# Side-chain substitutions in a minibinder against a Saccharothrix DUF5753 protein

The target was a DUF5753 domain-containing protein from Saccharothrix, possibly a single domain of the full protein.

Target sequence: MTAGETSIARFVSRLGRSQAKVEVLDLVRLMGQGRQLELDERKATSVAVYEPMSVPPALRTPEYSAALGVEHRDVEVLRDRLCVFYLHEAALHARVGDDEVMAGQLRALVDSPWPVRLVTFAVGGGACLLRPFEYLEFVDEPPVAYVGEHPDVAGGHREALAELDRLALSELASRLFLLERAGVFAAS

The site lay mainly on helices near its N-terminus, where nonpolar side chains sat among charged ones, beside loops from later in the chain. The starting binder had 63 residues and met this surface with two helices.

Starting binder: SEDEREDEATYESFKRLYRNLAREYRAAVESGEVSEDELANQLRNVRSARRILKLFKQFIKDR

Co-folded model of the target and the binder:
């Protein structure tokens, strides 16, 4: 259950008019459909993403998304953003779809227009237990974090990113690791 | 309390939504490339977000 769901319910229960309730529900729908995240991404000066057990949504191929049973993410909003993606090695082993889907997905990570940096089991096995998150920084507003499409008010994201940066392979080493792993799926 | 923390976080979420929708609307007006129907829809959302934000602020005050 995301933070705020009981708060909205208490607020709605106090509204006596059905029109105001409809307005609240419409606004909540905008937030829950990834609209708030998209709007924040448009405004952000930088975006950092961590995904421990699957490929980050913005980097997914349509085939990978389909195999996961989720909508494919439109990344147009991120095109001009400074983005970095941290991915745990565990995500490269968790099979999604068949080998061709996985190989294509790993090739897409190699060809990513944004830095992709891997945290391996050897140096950061515990990192795979961290929740996924997206962290956004702005010029004139406090940073925000998201878990999925929902704002996450838990603290510690900046510290988690510093640790990920310390543990993760360089972009080049990560690209080589991805190529090797993609070859494994292509050969089977 | 936990309720107070949740209410404050929810208020901040509504405030961020309002600010973001207002910014998008201004950009759409300035671009001249957005249909009249979509501009009207965006303006309605901005006004609704502003109204709900005020109501929520009062909800917090009345606790």

Binding was never measured, and all structures and outcomes described here are computational predictions. Each mutant was made from, and compared with, the best design so far, called the incumbent.

## F14A/N20D

The F14A/N20D mutant was predicted to bind the target far worse, and no reliable complex emerged. In the first helix, F14 had rested on target M31, while N20 had hydrogen-bonded to target D40 and K43. Alanine removed most of a nonpolar side chain, and aspartate would have put a negative charge beside target D40. Either could have caused the decline.

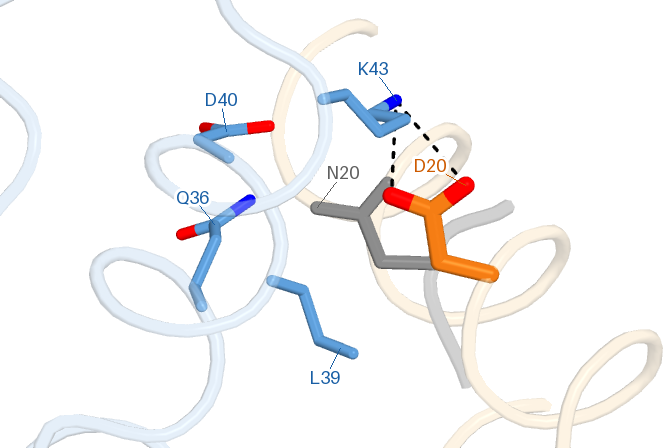
N20D near target Q36, L39, D40 and K43, with the old side chain gray, the new one orange and target residues blue. Only one of the repeated predictions is pictured each time, with dashes for its possible hydrogen bonds; the text goes by what most predictions agree on, which may be fewer bonds.

## D3E/S48A

Computationally, the binder carrying D3E/S48A bound comparably to the incumbent, which was retained. Near the N-terminus, the longer E3 still touched target R10 but lacked the salt bridge made by D3. In the second helix, A48 lay against target E23 as serine had. Neither that salt bridge nor the serine hydroxyl appeared essential.

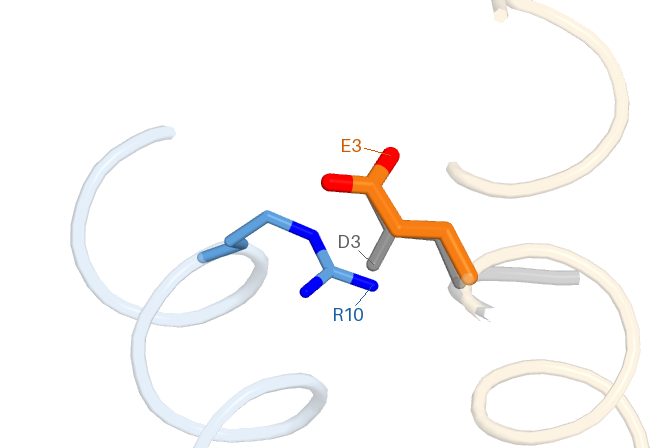
D3E beside target R10.

## D7E/R23A/F56V

After D7E/R23A/F56V, the predicted affinity was much lower, and the binder could not be placed with confidence. D7 had made a hydrogen bond to target S7 and a salt bridge to target R10, R23 had sat near the like-charged target K43, and F56 had covered target F11. Altered polar geometry or the loss of an aromatic ring may have mattered, but the effects were not separated.

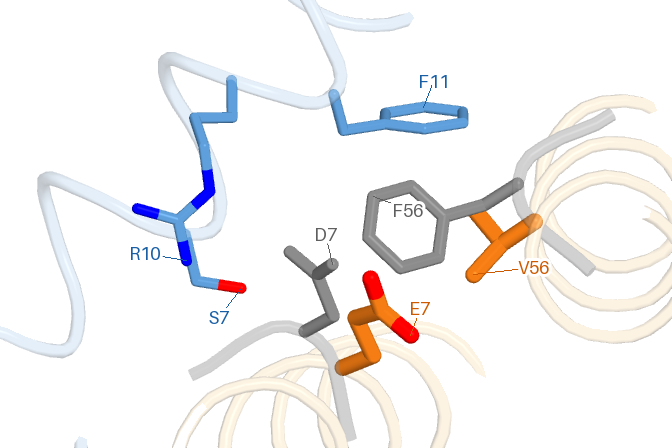
D7E and F56V with target S7, R10 and F11.

## D7W/S13L/F14Y

The modelled grip of the D7W/S13L/F14Y mutant loosened sharply. W7 lay against target S7 and R10 without aspartate's hydrogen bond or salt bridge, and the nearby T10 also lost its bond to target S7. L13 reached target P151 and made a backbone hydrogen bond to target Q36, while Y14 touched target I8 as well as M31. The added packing probably failed to offset the lost polar network.

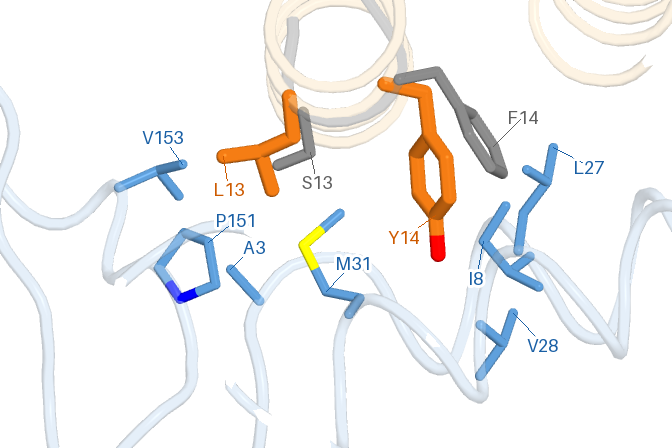
F14Y and S13L among target I8, L27, M31, P151 and V153.

## E6L

The E6L mutant was expected to bind about as well as the incumbent and was not kept. E6 had contacted target S7, hydrogen-bonded to target T6 and paired with target R10. Leucine traded these interactions for contact with target A3, and D3 lost its own salt bridge to target R10. These peripheral polar contacts therefore seemed dispensable or replaceable.

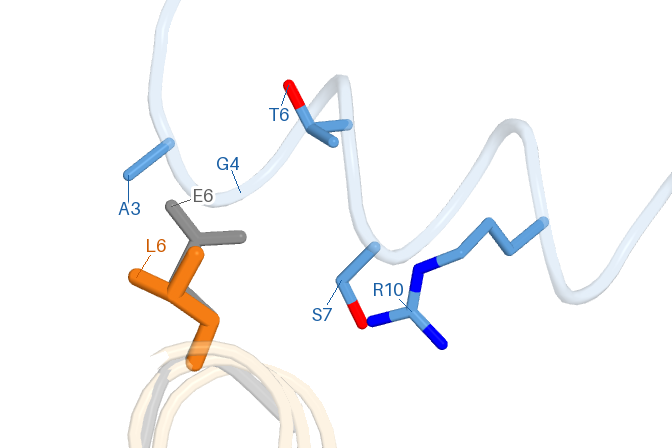
E6L near target A3, T6, S7 and R10.

## L55S

In the model, the binder carrying L55S bound comparably to the incumbent, which stayed in place. Serine still touched target F11 from the second helix, as leucine had. Elsewhere, I52 lost contact with target F11, F14 reached target L27, and S48 hydrogen-bonded to target E23. Position 55 apparently did not require a large hydrophobic side chain.

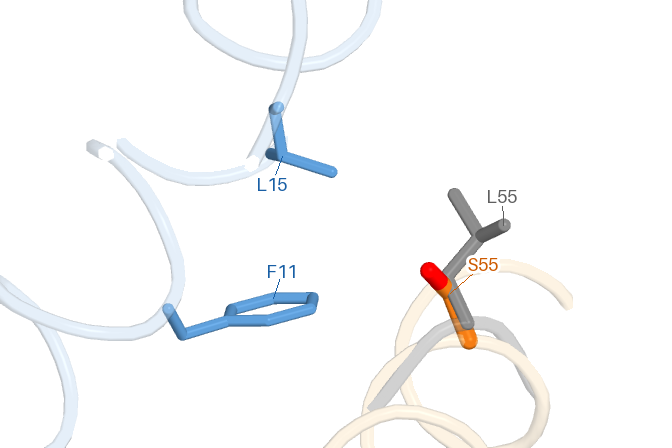
L55S with target F11 and L15.

## L21H/I52D

With L21H/I52D, the computed affinity was far lower, and no dependable binding mode was found. L21 had leaned on target L39, and I52 had fitted among target F11, E23, V24 and L27. Aspartate would have brought a charge into a largely nonpolar patch beside an acid, a likely penalty, although the more polar H21 may also have contributed.

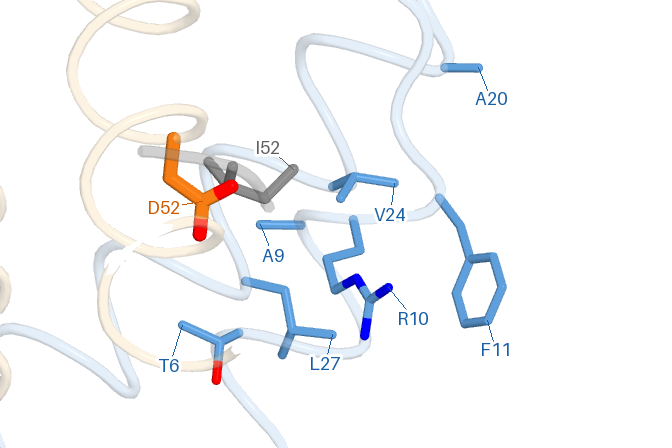
I52D with target residues including F11, A20, V24 and L27.

## F14M/F59I

The predicted grip of the F14M/F59I mutant weakened greatly, leaving its position on the target uncertain. F14 had contacted target M31, and F59, late in the second helix, had lain across target R10, F11 and R14. Both replacements were hydrophobic, suggesting that at least one site needed the size or flat face of an aromatic ring.

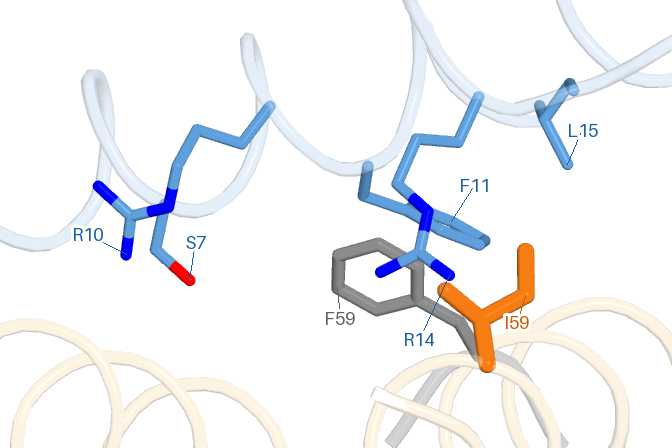
F59I near target R10, F11 and R14.

## S48Y/I52T

The S48Y/I52T mutant was predicted to bind the target better and became the incumbent. Serine had reached only target E23, whereas Y48 extended to target D26 and L27 too. The smaller T52 kept target V24 and L27 but withdrew from F11 and E23. Broader coverage by tyrosine, a better fit of threonine, or both could explain the gain.

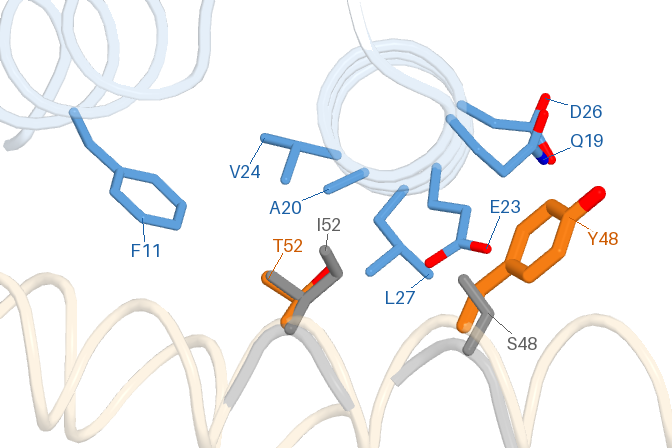
I52T and S48Y with target F11, E23, V24, D26 and L27.

## N45T/V46L/T52I

Computationally, the binder carrying N45T/V46L/T52I compared unfavorably with the incumbent. In the second helix, position 45 only grazed the target before and after, and position 46 made no lasting contact with it. The restored I52 added target F11, A20 and E23 to its neighbors. More contact thus brought no net benefit, and the contacts did not explain the decline.

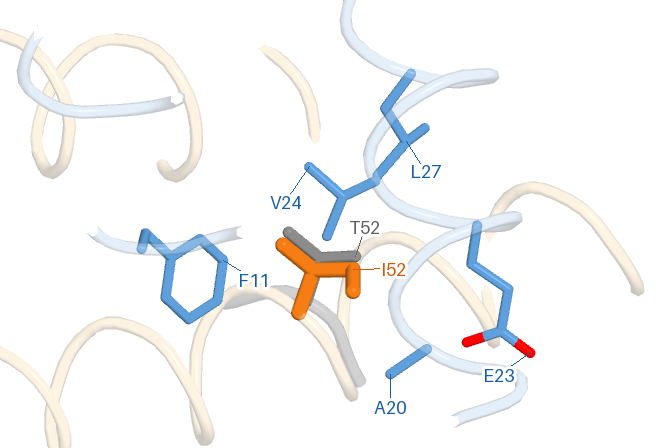
T52I among target F11, A20, E23, V24 and L27.

## D3E/L17V

After D3E/L17V, the expected affinity was lower. This time E3 preserved the salt bridge to target R10. Midway along the first helix, the shorter V17 retained target M31 and Q36 but no longer reached L27, while F14 gained contact with target F11 and L27. Since D3E had been tolerated earlier, valine was the likelier cause.

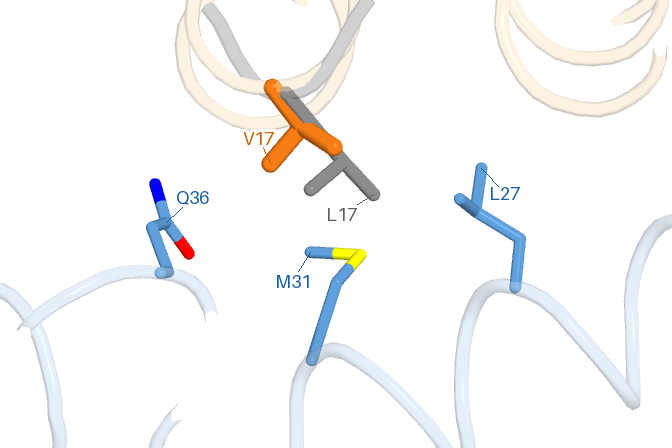
L17V near target L27, M31 and Q36.

## L17V

The modelled grip of the L17V mutant also loosened, showing that this substitution alone was unfavorable in this incumbent. Position 17 again lost target L27, as did Y48, and S13 lost a backbone hydrogen bond to target Q36. New contacts from F14 to target F11 and L27, and a salt bridge from R23 to target E141, apparently did not compensate.

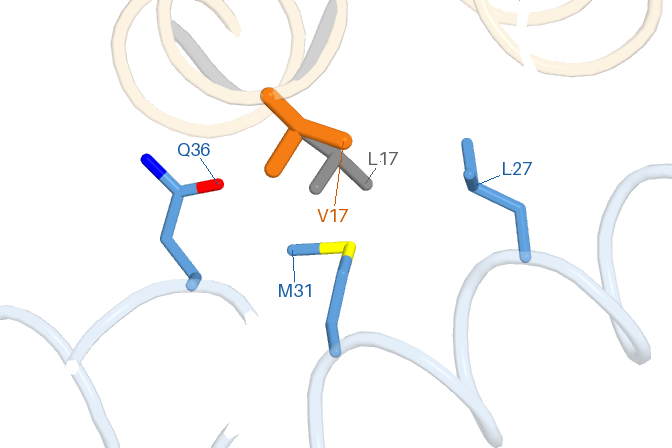
The single substitution L17V with target L27, M31 and Q36.

## E6Y/A9N/A49Y

The E6Y/A9N/A49Y mutant was computed to bind far worse, with no trustworthy placement. E6 had hydrogen-bonded to target T6, A9 had brushed target V153, and A49 had sat against target L27. Position 6 had already tolerated leucine, so crowding by a tyrosine or a polar N9 beside a valine seemed likelier explanations than loss of the acid.

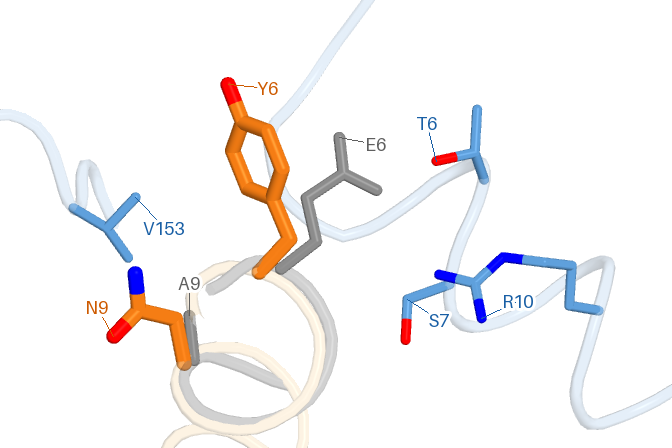
E6Y and A9N, superimposed on the earlier design's pose, with target T6, S7, R10 and V153.

## S13L/L17V/Y48I

In the model, the binder carrying S13L/L17V/Y48I compared favorably with the incumbent and replaced it. L13 exchanged serine's backbone hydrogen bond to target Q36 for nonpolar contact with target M31, P151 and V153. V17 again gave up target L27, and I48 kept only target E23. F14 reached target F11 and L27, and R5 hydrogen-bonded to the backbone of target V153.

Because L17V alone had been unfavorable, the gain presumably depended on one or both of its partners. L13, one helical turn away, may have supplied the bulk that valine lacked. Its earlier poor showing had come alongside D7W and F14Y.

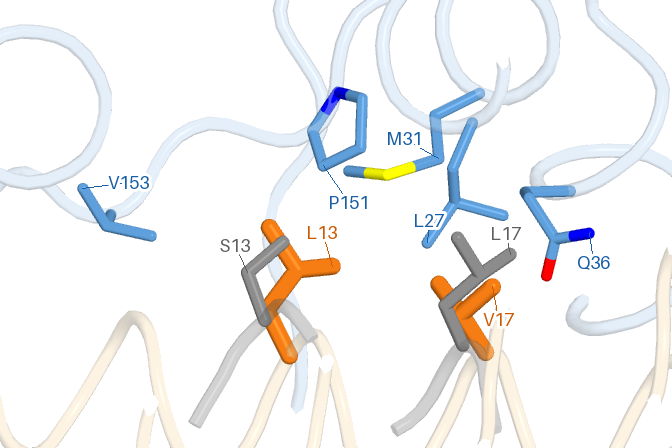
L17V and S13L with target L27, M31, Q36, P151 and V153.

## A49L/F59W

With A49L/F59W, the predicted affinity was much lower. Both larger side chains kept their partners: target L27 for L49, and target R10, F11 and R14 for W59. However, T10 lost its hydrogen bond to target S7, F14 left target F11, and L21 left target L30. Extra bulk on the second helix may have displaced the first.

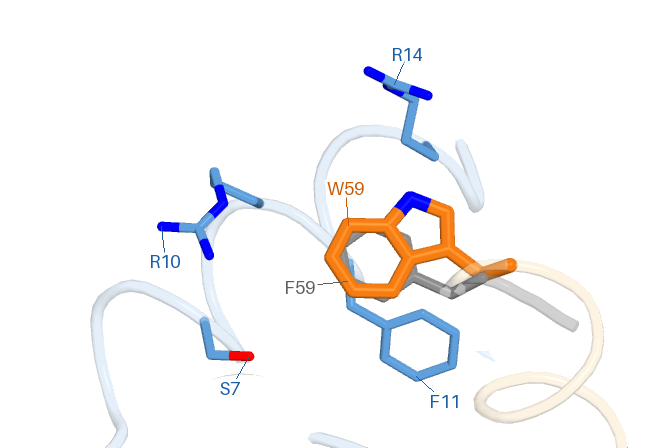
F59W near target S7, R10, F11 and R14.

## R23M

The computed grip of the R23M mutant tightened, and the substitution was kept. In the incumbent, R23 had made only marginal contact with target K43, whereas methionine settled against it. An uncharged, flexible side chain could plausibly lie along the lysine's aliphatic stem without electrostatic repulsion.

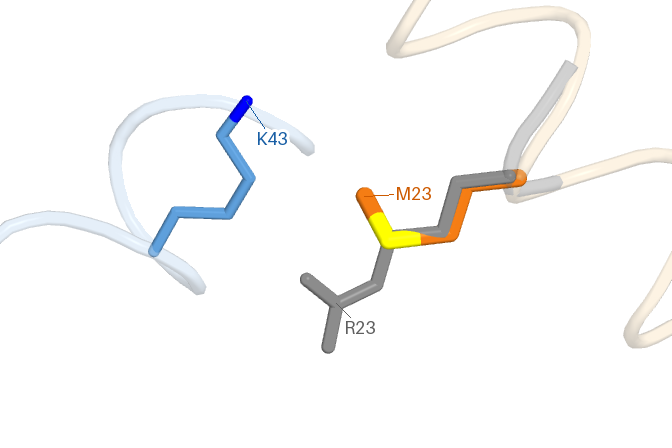
R23M beside target K43.

## Final design and interface preferences

The best design overall carried S13L/L17V/R23M/S48I/I52T. It was predicted to bind far better than the starting binder, with a confidently modelled interface.

Final binder: SEDEREDEATYELFKRVYRNLAMEYRAAVESGEVSEDELANQLRNVRIARRTLKLFKQFIKDR

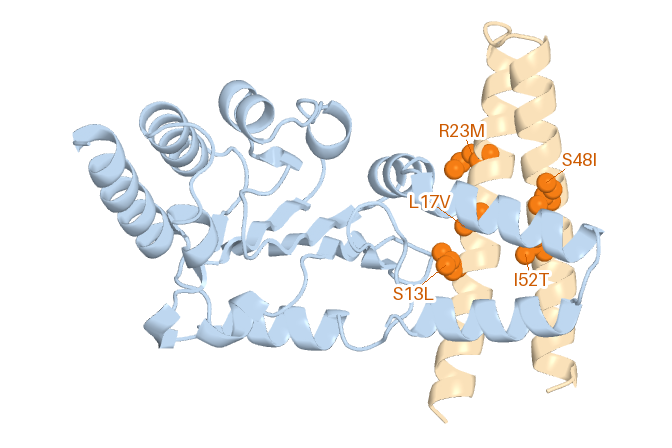
The final complex, with the target pale blue, the binder pale orange and side chains that differ from the start shown as orange spheres.

The predictions favored close-fitting nonpolar coverage of target F11, L27 and M31, with phenylalanine at binder positions 14, 56 and 59 and alanine at 49. They also favored L13 against target M31, P151 and V153, threonine at 52 and an uncharged side chain at 23. V17 was favored only together with L13 and I48.

Around this core, the preferred designs kept D7 paired with target S7 and R10, and N20 hydrogen-bonded to target D40 and K43. Binder R16 and R51 formed salt bridges with target D40 and E23, respectively, but were never varied. Positions 3, 6 and 55 tolerated some change.

The predictions argued against acids at 20 or 52, added bulk at 49, and replacement of D7 or the three phenylalanines. These warnings all came from combined substitutions, so the cost of each alone remained uncertain.